Reading a Mixed Surface: Binder Residues on an AsnC Family Regulator

The target is an AsnC family transcriptional regulator from Alphaproteobacteria, and the sequence below may be only one domain of it. The binder is a nanobody, a single small antibody domain that reaches its target mostly through three loops, CDR1 to CDR3. The structures and binding outcomes described here are computed predictions, not laboratory measurements.

Target sequence: MRCVFINIRCKPGQSYRVAEAIALREIHSELYSTSGPFDLLLKLYIPEGEDIGKFINDNLLDIDGIERTETTLTFKAF

Starting binder sequence: EVQLQASGGGLVQAGGSLRLSCAASGSVSNFVLSAWYRQSPGKERELVAKSQSGRPTYADSVKGRFTISNDAAKNTVDLQMNSLKPEDTAVYYCNAWVDLGVGGVYSFREVWGQGTQVTVSS

In silico complex, binder last:
């Protein structure tokens, strides 16, 4: 499994709706609310060999209330 | 800093065809989720067509007449409208998710275009 972090900016007042929608997707993930320029931080576990951009598109981008996302790749867990 | 520009609208006779095109300004990666909406006077904006990972879906009122497609060479999302009816008269808006990432980092953002008027006369 490959781990990536996705920062999610939600439209005003939409963070709880977005969080609930992500939880219903039944994807291997952990979700947190955060301070700063983003509203949510999603830790996402992606199967090896899976296209990361396609995985994000297929699982997240059609959720109403998301304004933008930004991916942080990881290389090694310590 | 990224905007979508819709073009290709105009006046056409019933039964005719138009092709709408939606282009991103600036340096943009591929569109990853794109859609066309329309709004007639006095009505709410409605989804016409959506393309997600190359898989199109259509409103029932346009199935078989409209085709959404991506043109990778032009970096556009197009809507081919055939067999146009007066009921298709509306302002058409494009909407897309674009990747603004650099160097393989994914940075997805939803953007909207300005509308383009389509008028279908009998």
């Amino acid at each position: 499994m490959r781990c990536v972090f996705i920062n999610i900016r939600c439209k005003p007042g939409q963070s709880y709706r977005v969080a609930e929608a992500i939880a219903l997707r039944e994807i291997h993930s952990e979700l947190y609310s955060t301070s700063g320029p983003f509203d949510l931080l999603l830790k996402l576990y992606i199967p090896e060999g899976e296209d990361i951009g396609k995985f994000i598109n297929d699982n997240l981008l059609d959720i109403d209330g998301i304004e933008r996302t930004e991916t942080t790749l990881t290389f090694k867990a310590f | 800093e990224v905007q979508l520009q819709a073009s290709g609208g105009g006046l056409v006779q019933a039964g005719g065809s138009l092709r709408l095109s939606c282009a991103a300004s600036g340096s943009v990666s591929n569109f990853v989720l794109s859609a066309w909406y329309r709004q007639s006077p006095g009505k709410e904006r409605e989804l016409v067509a959506k393309s997600q990972s190359g898989r199109p879906t259509y409103a029932d009122s346009v199935k078989g007449r409209f085709t959404i497609s991506n043109d990778a060479a032009k970096n556009t999302v197009d809507l081919q409208m055939n067999s146009l009816k007066p009921e298709d008269t509306a302002v058409y808006y494009c909407n897309a998710w674009v990747d603004l990432g650099v160097g393989g980092v994914y940075s997805f953002r939803e953007v909207w275009g300005q509308g383009t008027q389509v008028t279908v006369s009998s």

Residues are numbered sequentially along each chain, not by an antibody scheme. The site poses a mixed chemical problem. Greasy target residues (Ile52, Ile56, Leu61, Ile66) sit among charged ones (Arg9, Lys11, Asp58, Asp62, Glu67, Arg68, Glu70), with the polar Asn57 nearby. A binder must cover the first group, answer the second, and run its CDR3 backbone along the target strand that holds Glu67, Thr69 and Thr71. Each round tests one or more replacements on the template, the best design so far.

Round 1. In which direction does Glu110Val push binding? Glu110, in CDR3, forms a salt bridge with the target's Lys11, and its backbone hydrogen-bonds with the backbone of the target's Glu67.
Prediction: Downward, and steeply; the template is unchanged. The model finds no reliable placement for the altered binder, so there are no new contacts to read. A likely reason is that valine, greasy and uncharged, offers nothing to a lysine.

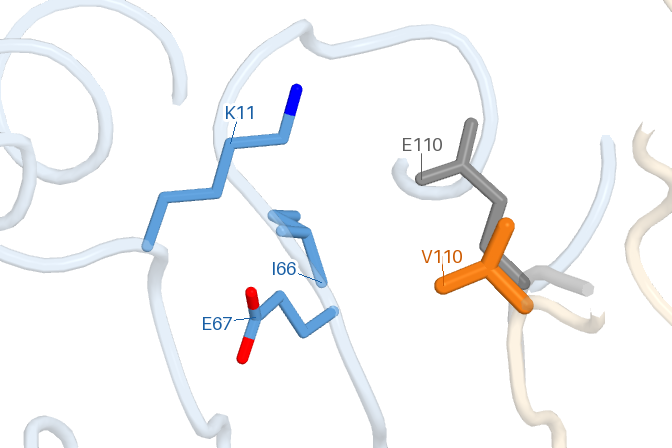
Glu110Val in close-up, with the old side chain in gray, the new one in orange, and the target's Lys11, Ile66 and Glu67 in blue. Only one of the repeated predictions is pictured each time, with dashes for its possible hydrogen bonds; a bond that most other predictions lack is treated as absent in the text.

Round 2. Would Ser53Asn + Ser107Leu be a gain or a loss for binding to the target? Ser53, in CDR2, hydrogen-bonds to the target's Asn57 and Asp58. Ser107, in CDR3, only grazes Thr69 and Glu70.
Prediction: Neither one; the template keeps both serines. Asn53 holds the old hydrogen bonds, adds one to the backbone of the target's Lys54, and packs against Lys54 and Asn57. Leu107 now rests on Glu70. The contacts look richer, yet they do not explain why the predicted binding stays level.

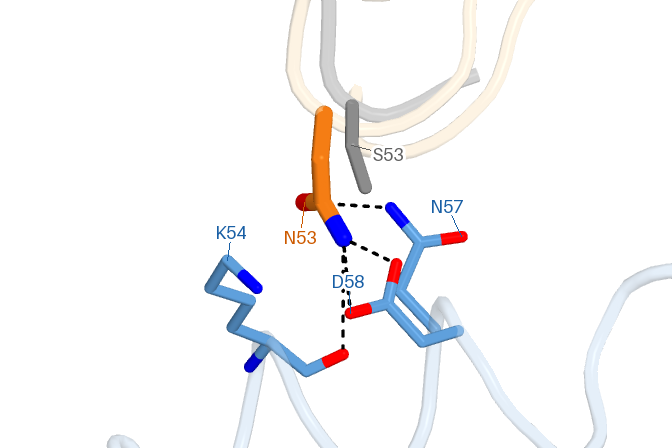
Ser53Asn in close-up, with the target's Lys54, Asn57 and Asp58.

Round 3. If you tried Val105Ile + Tyr106Ser in the binder, what outcome for binding would you anticipate? Both residues are in CDR3. Val105 lightly touches the target's Thr71. Tyr106 covers Ile52, Gly53 and Thr71, and its backbone hydrogen-bonds with Thr71.
Prediction: A large decline, so the template stays. No dependable pose emerges. Serine is probably too small to cover what the tyrosine ring covers, although the paired test cannot separate the two replacements.

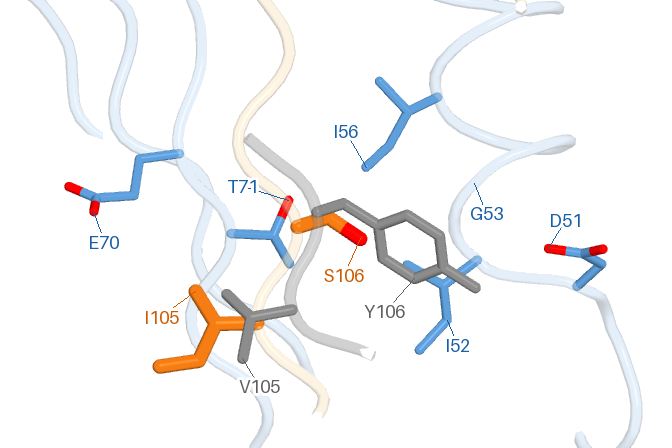
Val105Ile and Tyr106Ser in close-up, with the target's Asp51, Ile52, Gly53, Ile56, Glu70 and Thr71.

Round 4. Does the variant with Tyr106Phe + Phe108Val bind the target more tightly or more loosely than the template does? Tyr106 has the role just described. Phe108, its CDR3 neighbor, packs against the target's Ile56 and Leu61 and pairs backbone to backbone with Thr69.
Prediction: Much more loosely, unfortunately; neither replacement is kept. Again the model gives no trustworthy pose. Phenylalanine keeps a ring at 106, whereas valine at 108 gives one up, so lost aromatic cover at 108 is a plausible cause, but not an isolated one.

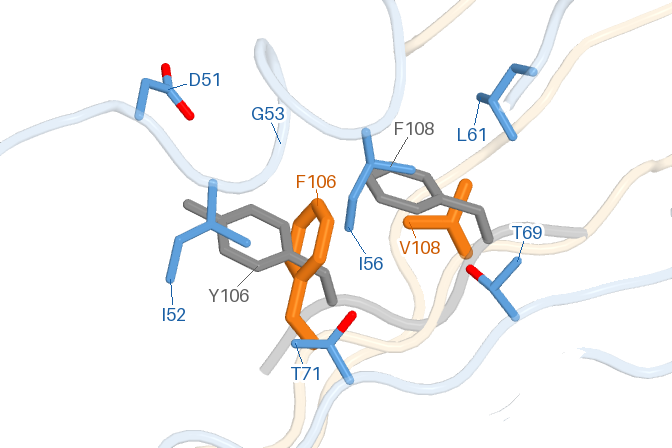
Tyr106Phe and Phe108Val in close-up, with the target's Asp51, Ile52, Gly53, Ile56, Leu61, Thr69 and Thr71.

Round 5. Estimate whether Ser29Asn improves, impairs, or maintains binding. Ser29 lies in CDR1 and has no lasting contact with the target.
Prediction: Likely improves, by a plain margin, and Asn29 joins the template. The new residue does not touch the target either. Elsewhere, the binder's Val32 now packs against the target's Leu61, and Ser53 against Lys54. Any benefit must therefore be indirect, and the contacts do not show how it arises.

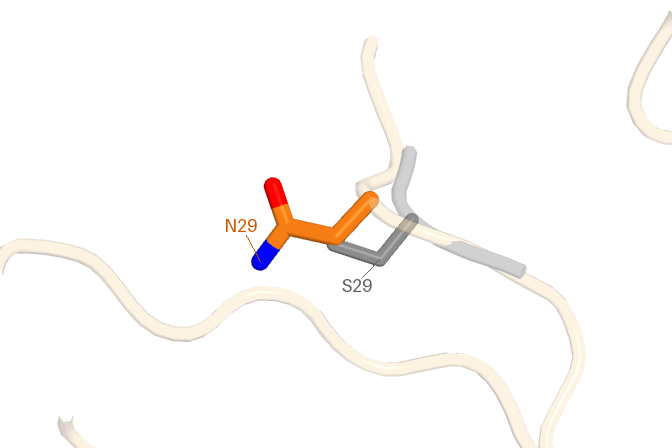
Ser29Asn in close-up; no target residue is close enough to be drawn.

Round 6. In which direction does Ser107Ile + Phe108Tyr push binding? Ser107 still only grazes Thr69 and Glu70. Phe108 now covers the target's Gly53, Ile56 and Leu61 while keeping its backbone pairing with Thr69.
Prediction: Sharply downward; the template keeps Ser107 and Phe108. Ile107 packs against Glu70. Tyr108 keeps Ile56, Leu61 and the backbone pairing but leaves Gly53. The binder's Tyr106 gains Leu73, while Arg109 no longer packs against Arg68. These shifts are too modest to account for so large a predicted drop.

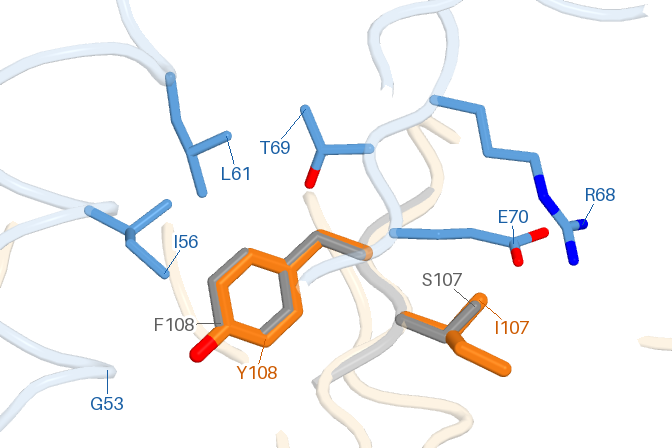
Ser107Ile and Phe108Tyr in close-up, with the target's Gly53, Ile56, Leu61, Arg68, Thr69 and Glu70.

Round 7. Would Ser53Asn + Val105Thr + Arg109Glu be a gain or a loss for binding to the target? Ser53 hydrogen-bonds to the target's Asn57 and Asp58 and packs against Lys54. Val105 grazes Thr71. Arg109, in CDR3, lies against the target's Arg68.
Prediction: A plain gain, and all three enter the template. Asn53 adds a hydrogen bond to the backbone of Lys54 and packing on Asn57. Thr105 still grazes Thr71, and Glu109 lightly touches Glu67 and Arg68. The binder's Arg55 also forms a salt bridge with Asp58, Tyr106 reaches Leu73, and Ser107 hydrogen-bonds to Arg68. Taking a positive charge away from Arg68 probably helps, though three replacements share the result.

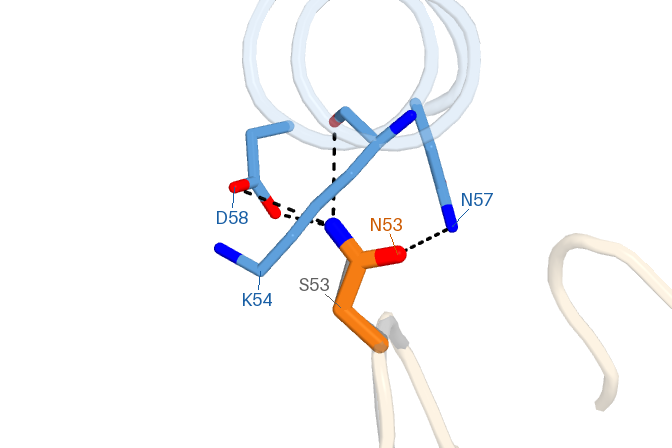
Ser53Asn in close-up, with the target's Lys54, Asn57 and Asp58.

Round 8. If you tried Val32Gln + Ser107Ile in the binder, what outcome for binding would you anticipate? Val32, in CDR1, packs against the target's Asn57 and Leu61 and hydrogen-bonds to Asn57 through its backbone. Ser107 hydrogen-bonds to Arg68 and Glu70.
Prediction: A plain improvement, and the template takes both. Gln32 keeps the packing and hydrogen-bonds to Asn57 through its side chain. Ile107 gives up its hydrogen bonds and packs against Glu70. Leu33 gains a backbone hydrogen bond to Asn57 and packing on Asp62, and Glu109 gains a salt bridge with Arg9. A polar side chain facing a polar Asn57 is a sensible, if unisolated, reason.

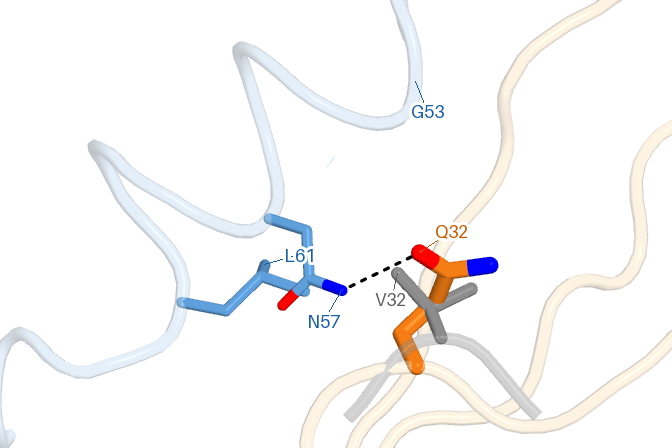
Val32Gln in close-up, with the target's Gly53, Asn57 and Leu61.

Round 9. Does the variant with Gln32Val + Trp97Val bind the target more tightly or more loosely than the template does? Gln32 has the contacts just described. Trp97, in CDR3, spreads over the target's Leu61, Ile66, Glu67 and Arg68 and hydrogen-bonds to the backbone of Leu61.
Prediction: More loosely, by a plain margin, so Gln32 and Trp97 remain. Val32 still packs on Asn57 and Leu61 but without a hydrogen bond, and Val97 barely reaches Leu61. Leu33 and Gln52 also lose hydrogen bonds to Asn57, and Asn53 loses Lys54, while Glu109 now packs on Arg68. Valine's inability to answer Asn57 with a polar side chain may contribute.

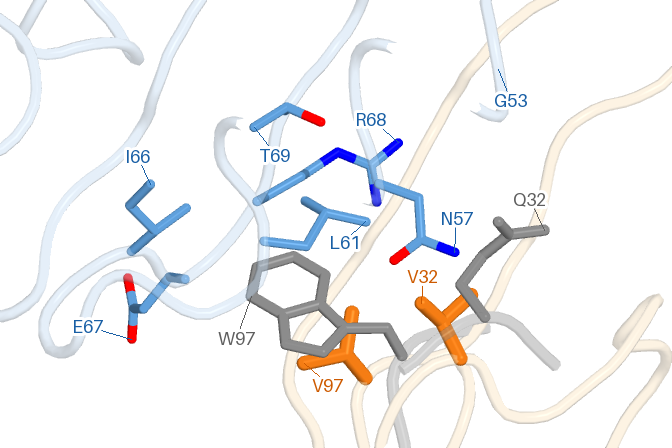
Gln32Val and Trp97Val in close-up, with the target's Gly53, Asn57, Leu61, Ile66, Glu67, Arg68 and Thr69.

Round 10. Estimate whether Leu100Val + Tyr106Leu + Phe108Met improves, impairs, or maintains binding. All three are in CDR3. Leu100 grazes the target's Arg68, Tyr106 packs on Ile52, Gly53 and Leu73, and Phe108 packs on Gly53, Ile56 and Leu61. The last two also pair with the target's backbone, at Thr71 and Thr69.
Prediction: Likely impairs, plainly; the template is unchanged. Val100 has no steady contact. Leu106 shifts to Ile52, Ile56 and Thr71, Met108 touches the same residues as before, and both backbone pairings survive. Glu109 loses its salt bridge with Arg9. Greasy side chains without rings may simply cover this surface less well.

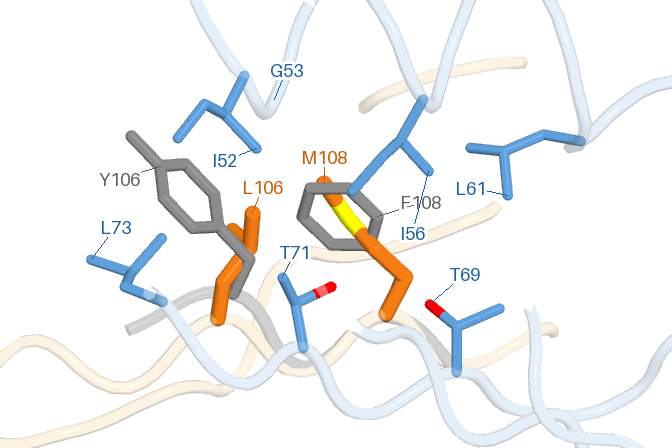
Tyr106Leu and Phe108Met in close-up, with the target's Ile52, Gly53, Ile56, Leu61, Thr69, Thr71 and Leu73.

Round 11. In which direction does Leu100Glu + Phe108Ser push binding? Leu100 contributes only a light touch on the target's Arg68, while Phe108 covers Gly53, Ile56 and Leu61.
Prediction: Downward by a wide margin, so neither is adopted. Glu100 makes no steady contact. Ser108 keeps the backbone pairing with Thr69 but packs only on Leu61. Gln32 loses its packing and Leu33 its hydrogen bond to Asn57, despite small gains by Thr105, Tyr106 and Glu109. Serine is probably too small and polar for this greasy patch.

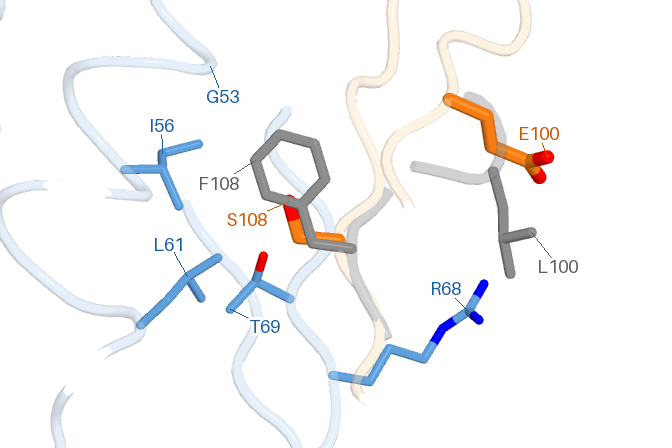
Leu100Glu and Phe108Ser in close-up, with the target's Gly53, Ile56, Leu61, Arg68 and Thr69.

Round 12. Would Gly104Asn + Glu110Asn be a gain or a loss for binding to the target? Gly104, in CDR3, grazes the target's Leu73. Glu110 holds its salt bridge with Lys11, pairs with the backbone of Glu67 and packs against that residue.
Prediction: Neither one; the template keeps Gly104 and Glu110. Asn104 still grazes Leu73. Asn110 keeps its contacts with Glu67 but loses the salt bridge, and the one between the binder's Arg55 and Asp58 goes too. Asparagine, unlike valine, stays polar, which may be why this change at 110 is tolerated.

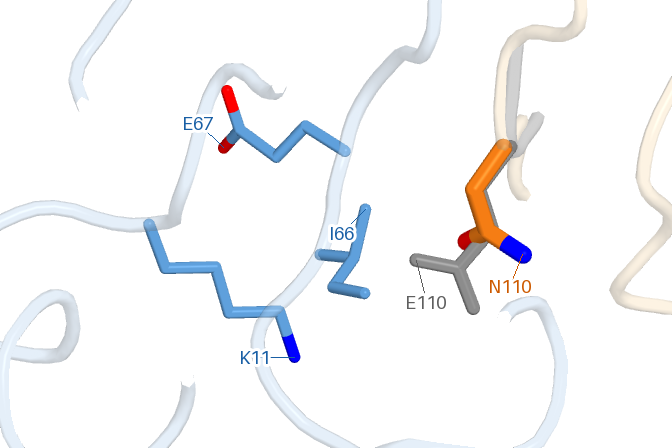
Glu110Asn in close-up, with the target's Lys11, Ile66 and Glu67.

Round 13. If you tried Phe108Thr + Glu109Arg in the binder, what outcome for binding would you anticipate? Phe108 packs on the target's Gly53, Ile56 and Leu61. Glu109 forms salt bridges with Arg9 and Arg68.
Prediction: A severe decline; the template stands. Thr108 adds a side-chain hydrogen bond to Thr69 but loses all the packing, and Arg109 sits close to the like-charged Arg68. Hydrogen bonds from Gln32, Trp97 and Glu110 disappear as well. Repulsion between positive charges is a likely part of the cost.

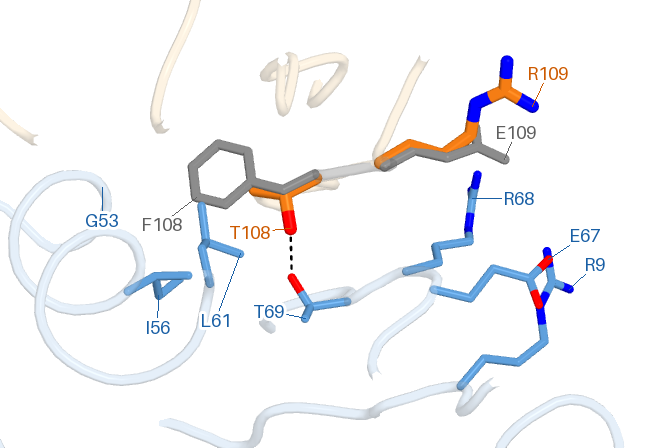
Phe108Thr and Glu109Arg in close-up, with the target's Arg9, Gly53, Ile56, Leu61, Glu67, Arg68 and Thr69.

Round 14. Does the variant with Gln52Trp + Ile107Thr + Phe108Tyr bind the target more tightly or more loosely than the template does? Gln52, in CDR2, hydrogen-bonds to the backbone of the target's Asn57. Ile107 packs on Glu70, and Phe108 covers Gly53, Ile56 and Leu61.
Prediction: Far more loosely; none of the three is kept. Trp52 packs on Asn57 and Asp58 without the hydrogen bond, Thr107 stays on Glu70, and Tyr108 keeps Ile56, Leu61 and its backbone pairing. Tyr106 and Glu109 gain contacts, but Leu33 loses Asn57 and Asp62, and Asn53 loses Lys54. The bulk of tryptophan may disturb these CDR neighbors.

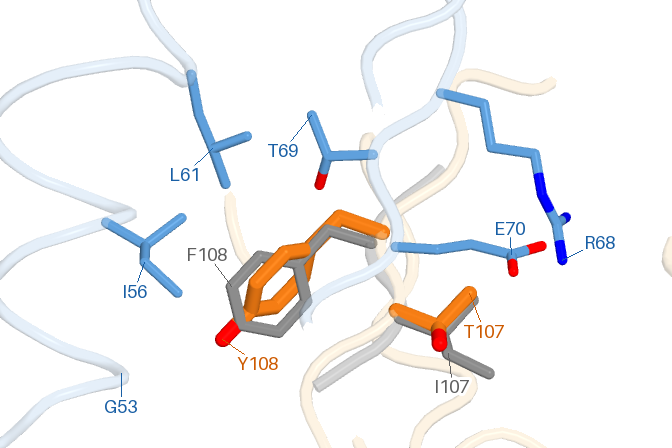
Ile107Thr and Phe108Tyr in close-up, with the target's Gly53, Ile56, Leu61, Arg68, Thr69 and Glu70.

Round 15. Estimate whether Trp97Val + Phe108Tyr improves, impairs, or maintains binding. Trp97 packs on the target's Leu61, Ile66, Glu67 and Arg68 and hydrogen-bonds to the backbone of Leu61. Phe108 covers Gly53, Ile56 and Leu61.
Prediction: Likely improves, plainly, and both enter the template. Val97 packs only on Leu61, while Tyr108 keeps Ile56, Leu61 and the pairing with Thr69. Gln32 gains a backbone hydrogen bond to Asn57, Gln52 gains a side-chain one, and Glu109 packs on Arg68. Leu33, however, loses contacts with Asn57 and Leu61. The smaller valine may let neighbors resettle, but the contacts explain this only in part.

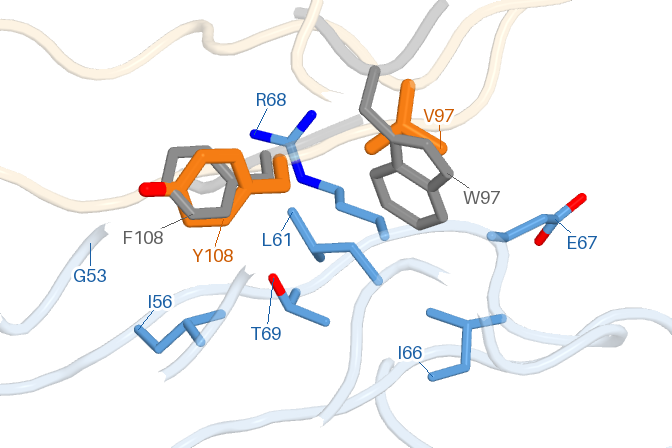
Trp97Val and Phe108Tyr in close-up, with the target's Gly53, Ile56, Leu61, Ile66, Glu67, Arg68 and Thr69.

Round 16. In which direction does Leu33Arg + Asn53Ser push binding? Leu33, in CDR1, packs on the target's Asp62. Asn53 hydrogen-bonds to Asn57 and Asp58.
Prediction: Steeply downward; Leu33 and Asn53 stay. Arg33 gains a salt bridge with Asp64 and a hydrogen bond to the backbone of Leu61. Ser53 keeps only Asn57, Gln32 loses both its hydrogen bonds to Asn57, and Gln52 loses the one to that residue's backbone. The new charge pair apparently does not repay the polar contacts lost around Asn57.

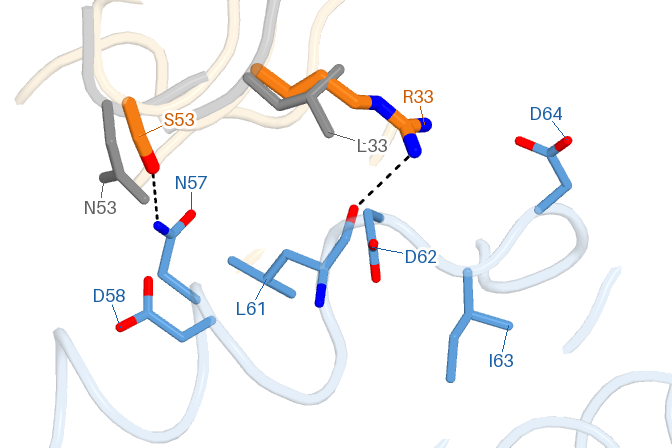
Leu33Arg and Asn53Ser in close-up, with the target's Asn57, Asp58, Leu61, Asp62, Ile63 and Asp64.

Round 17. Would Tyr106Asn be a gain or a loss for binding to the target? Tyr106 packs on the target's Ile52, Gly53 and Leu73 and pairs with the backbone of Thr71.
Prediction: A plain loss, so Tyr106 remains. Asn106 keeps the backbone pairing but none of the packing. Tyr108 gains contacts with Gly53, while Gln32 loses Leu61 and Leu33 loses Asp62. Asparagine is small and polar, a poor cover for greasy Ile52 and Leu73, and here the replacement is tested alone.

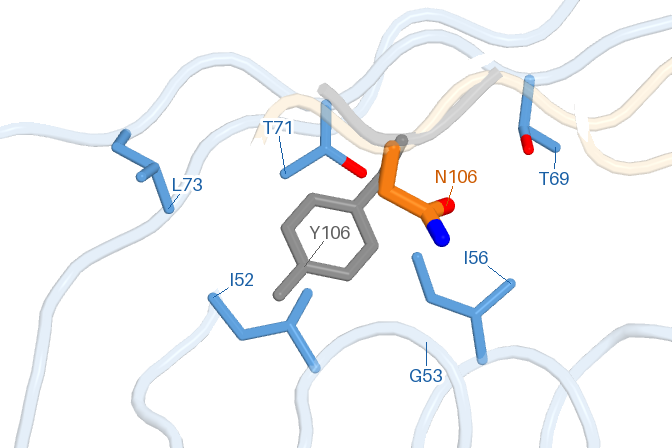
Tyr106Asn in close-up, with the target's Ile52, Gly53, Ile56, Thr69, Thr71 and Leu73.

Round 18. If you tried Ile107Leu + Tyr108His in the binder, what outcome for binding would you anticipate? Ile107 packs on the target's Glu70. Tyr108 packs on Ile56 and Leu61 and pairs with the backbone of Thr69.
Prediction: A steep decline; the template is unchanged. Leu107 touches both Arg68 and Glu70, and Tyr106 now reaches Ile56. His108 keeps the backbone pairing but packs only on Leu61. Histidine, smaller and more polar than tyrosine, is probably the weaker cover.

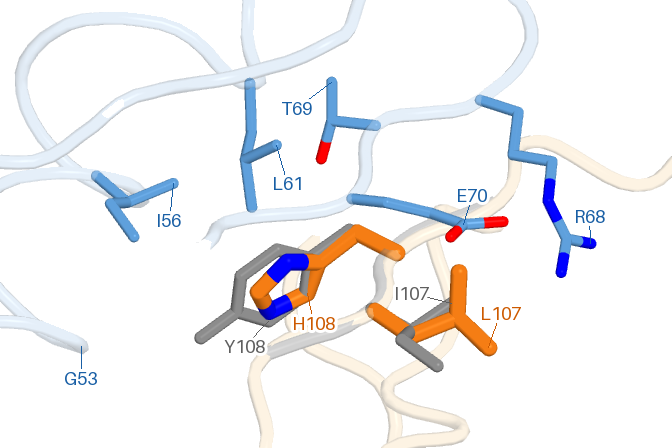
Ile107Leu and Tyr108His in close-up, with the target's Gly53, Ile56, Leu61, Arg68, Thr69 and Glu70.

Round 19. Does the Tyr108Ala variant bind the target more tightly or more loosely than the template does? Tyr108 still packs on Ile56 and Leu61 and pairs with the backbone of Thr69.
Prediction: Much more loosely, and Tyr108 stays. No reliable pose survives. Alanine has almost no side chain to cover the greasy patch, and since nothing else changes, the predicted loss belongs to this position.

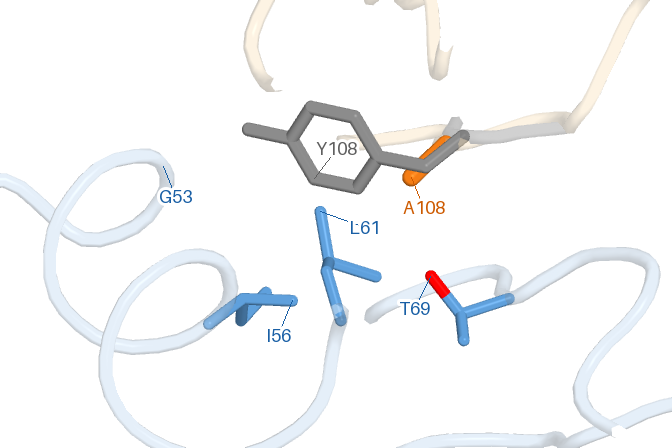
Tyr108Ala in close-up, with the target's Gly53, Ile56, Leu61 and Thr69.

The best design overall is the template set in round 15. It carries Ser29Asn, Val32Gln, Ser53Asn, Trp97Val, Val105Thr, Ser107Ile, Phe108Tyr and Arg109Glu, and its predicted binding is far better than the starting design's.

Final binder sequence: EVQLQASGGGLVQAGGSLRLSCAASGSVNNFQLSAWYRQSPGKERELVAKSQNGRPTYADSVKGRFTISNDAAKNTVDLQMNSLKPEDTAVYYCNAVVDLGVGGTYIYEEVWGQGTQVTVSS

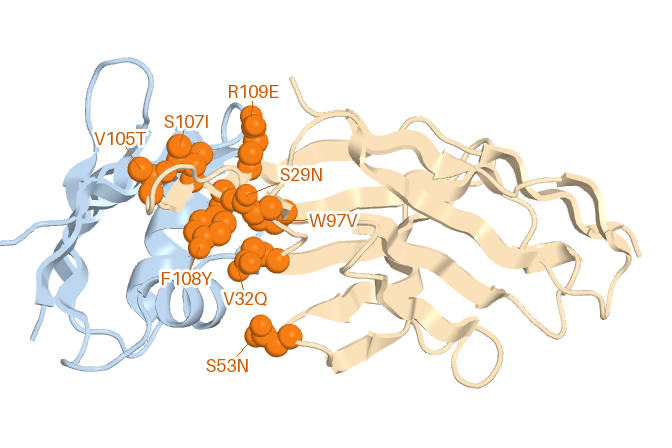
The whole final complex, with the target in pale blue, the binder in pale orange, and the side chains that differ from the start as orange spheres.

What does this target want from a binder? The predictions favor a large aromatic residue at 108, over the target's Ile56 and Leu61. Alanine fails there alone, and every other non-aromatic choice loses in company. Tyrosine succeeds only alongside Val97, so its edge over phenylalanine is unsettled. At 106, tyrosine is favored over Ile52, Gly53 and Leu73; asparagine loses alone, and serine, leucine and phenylalanine lose in combinations.

Around Asn57, the predictions favor polar side chains: glutamine at 32 and 52, and asparagine at 53, which also reaches Asp58. Leucine at 33 looks safer than arginine. Near Arg9 and Arg68, a negative residue at 109 is favored and a positive one is best avoided. Facing Lys11, position 110 accepts glutamate or, apparently, asparagine, but not valine. The evidence at 32, 33, 52, 53 and 109 comes from combined replacements, so those lessons are tentative.

Two cautions remain. More contacts do not guarantee better predicted binding, as rounds 2 and 15 show from opposite sides. And a residue that never touches the target, such as Asn29, can still matter in the prediction.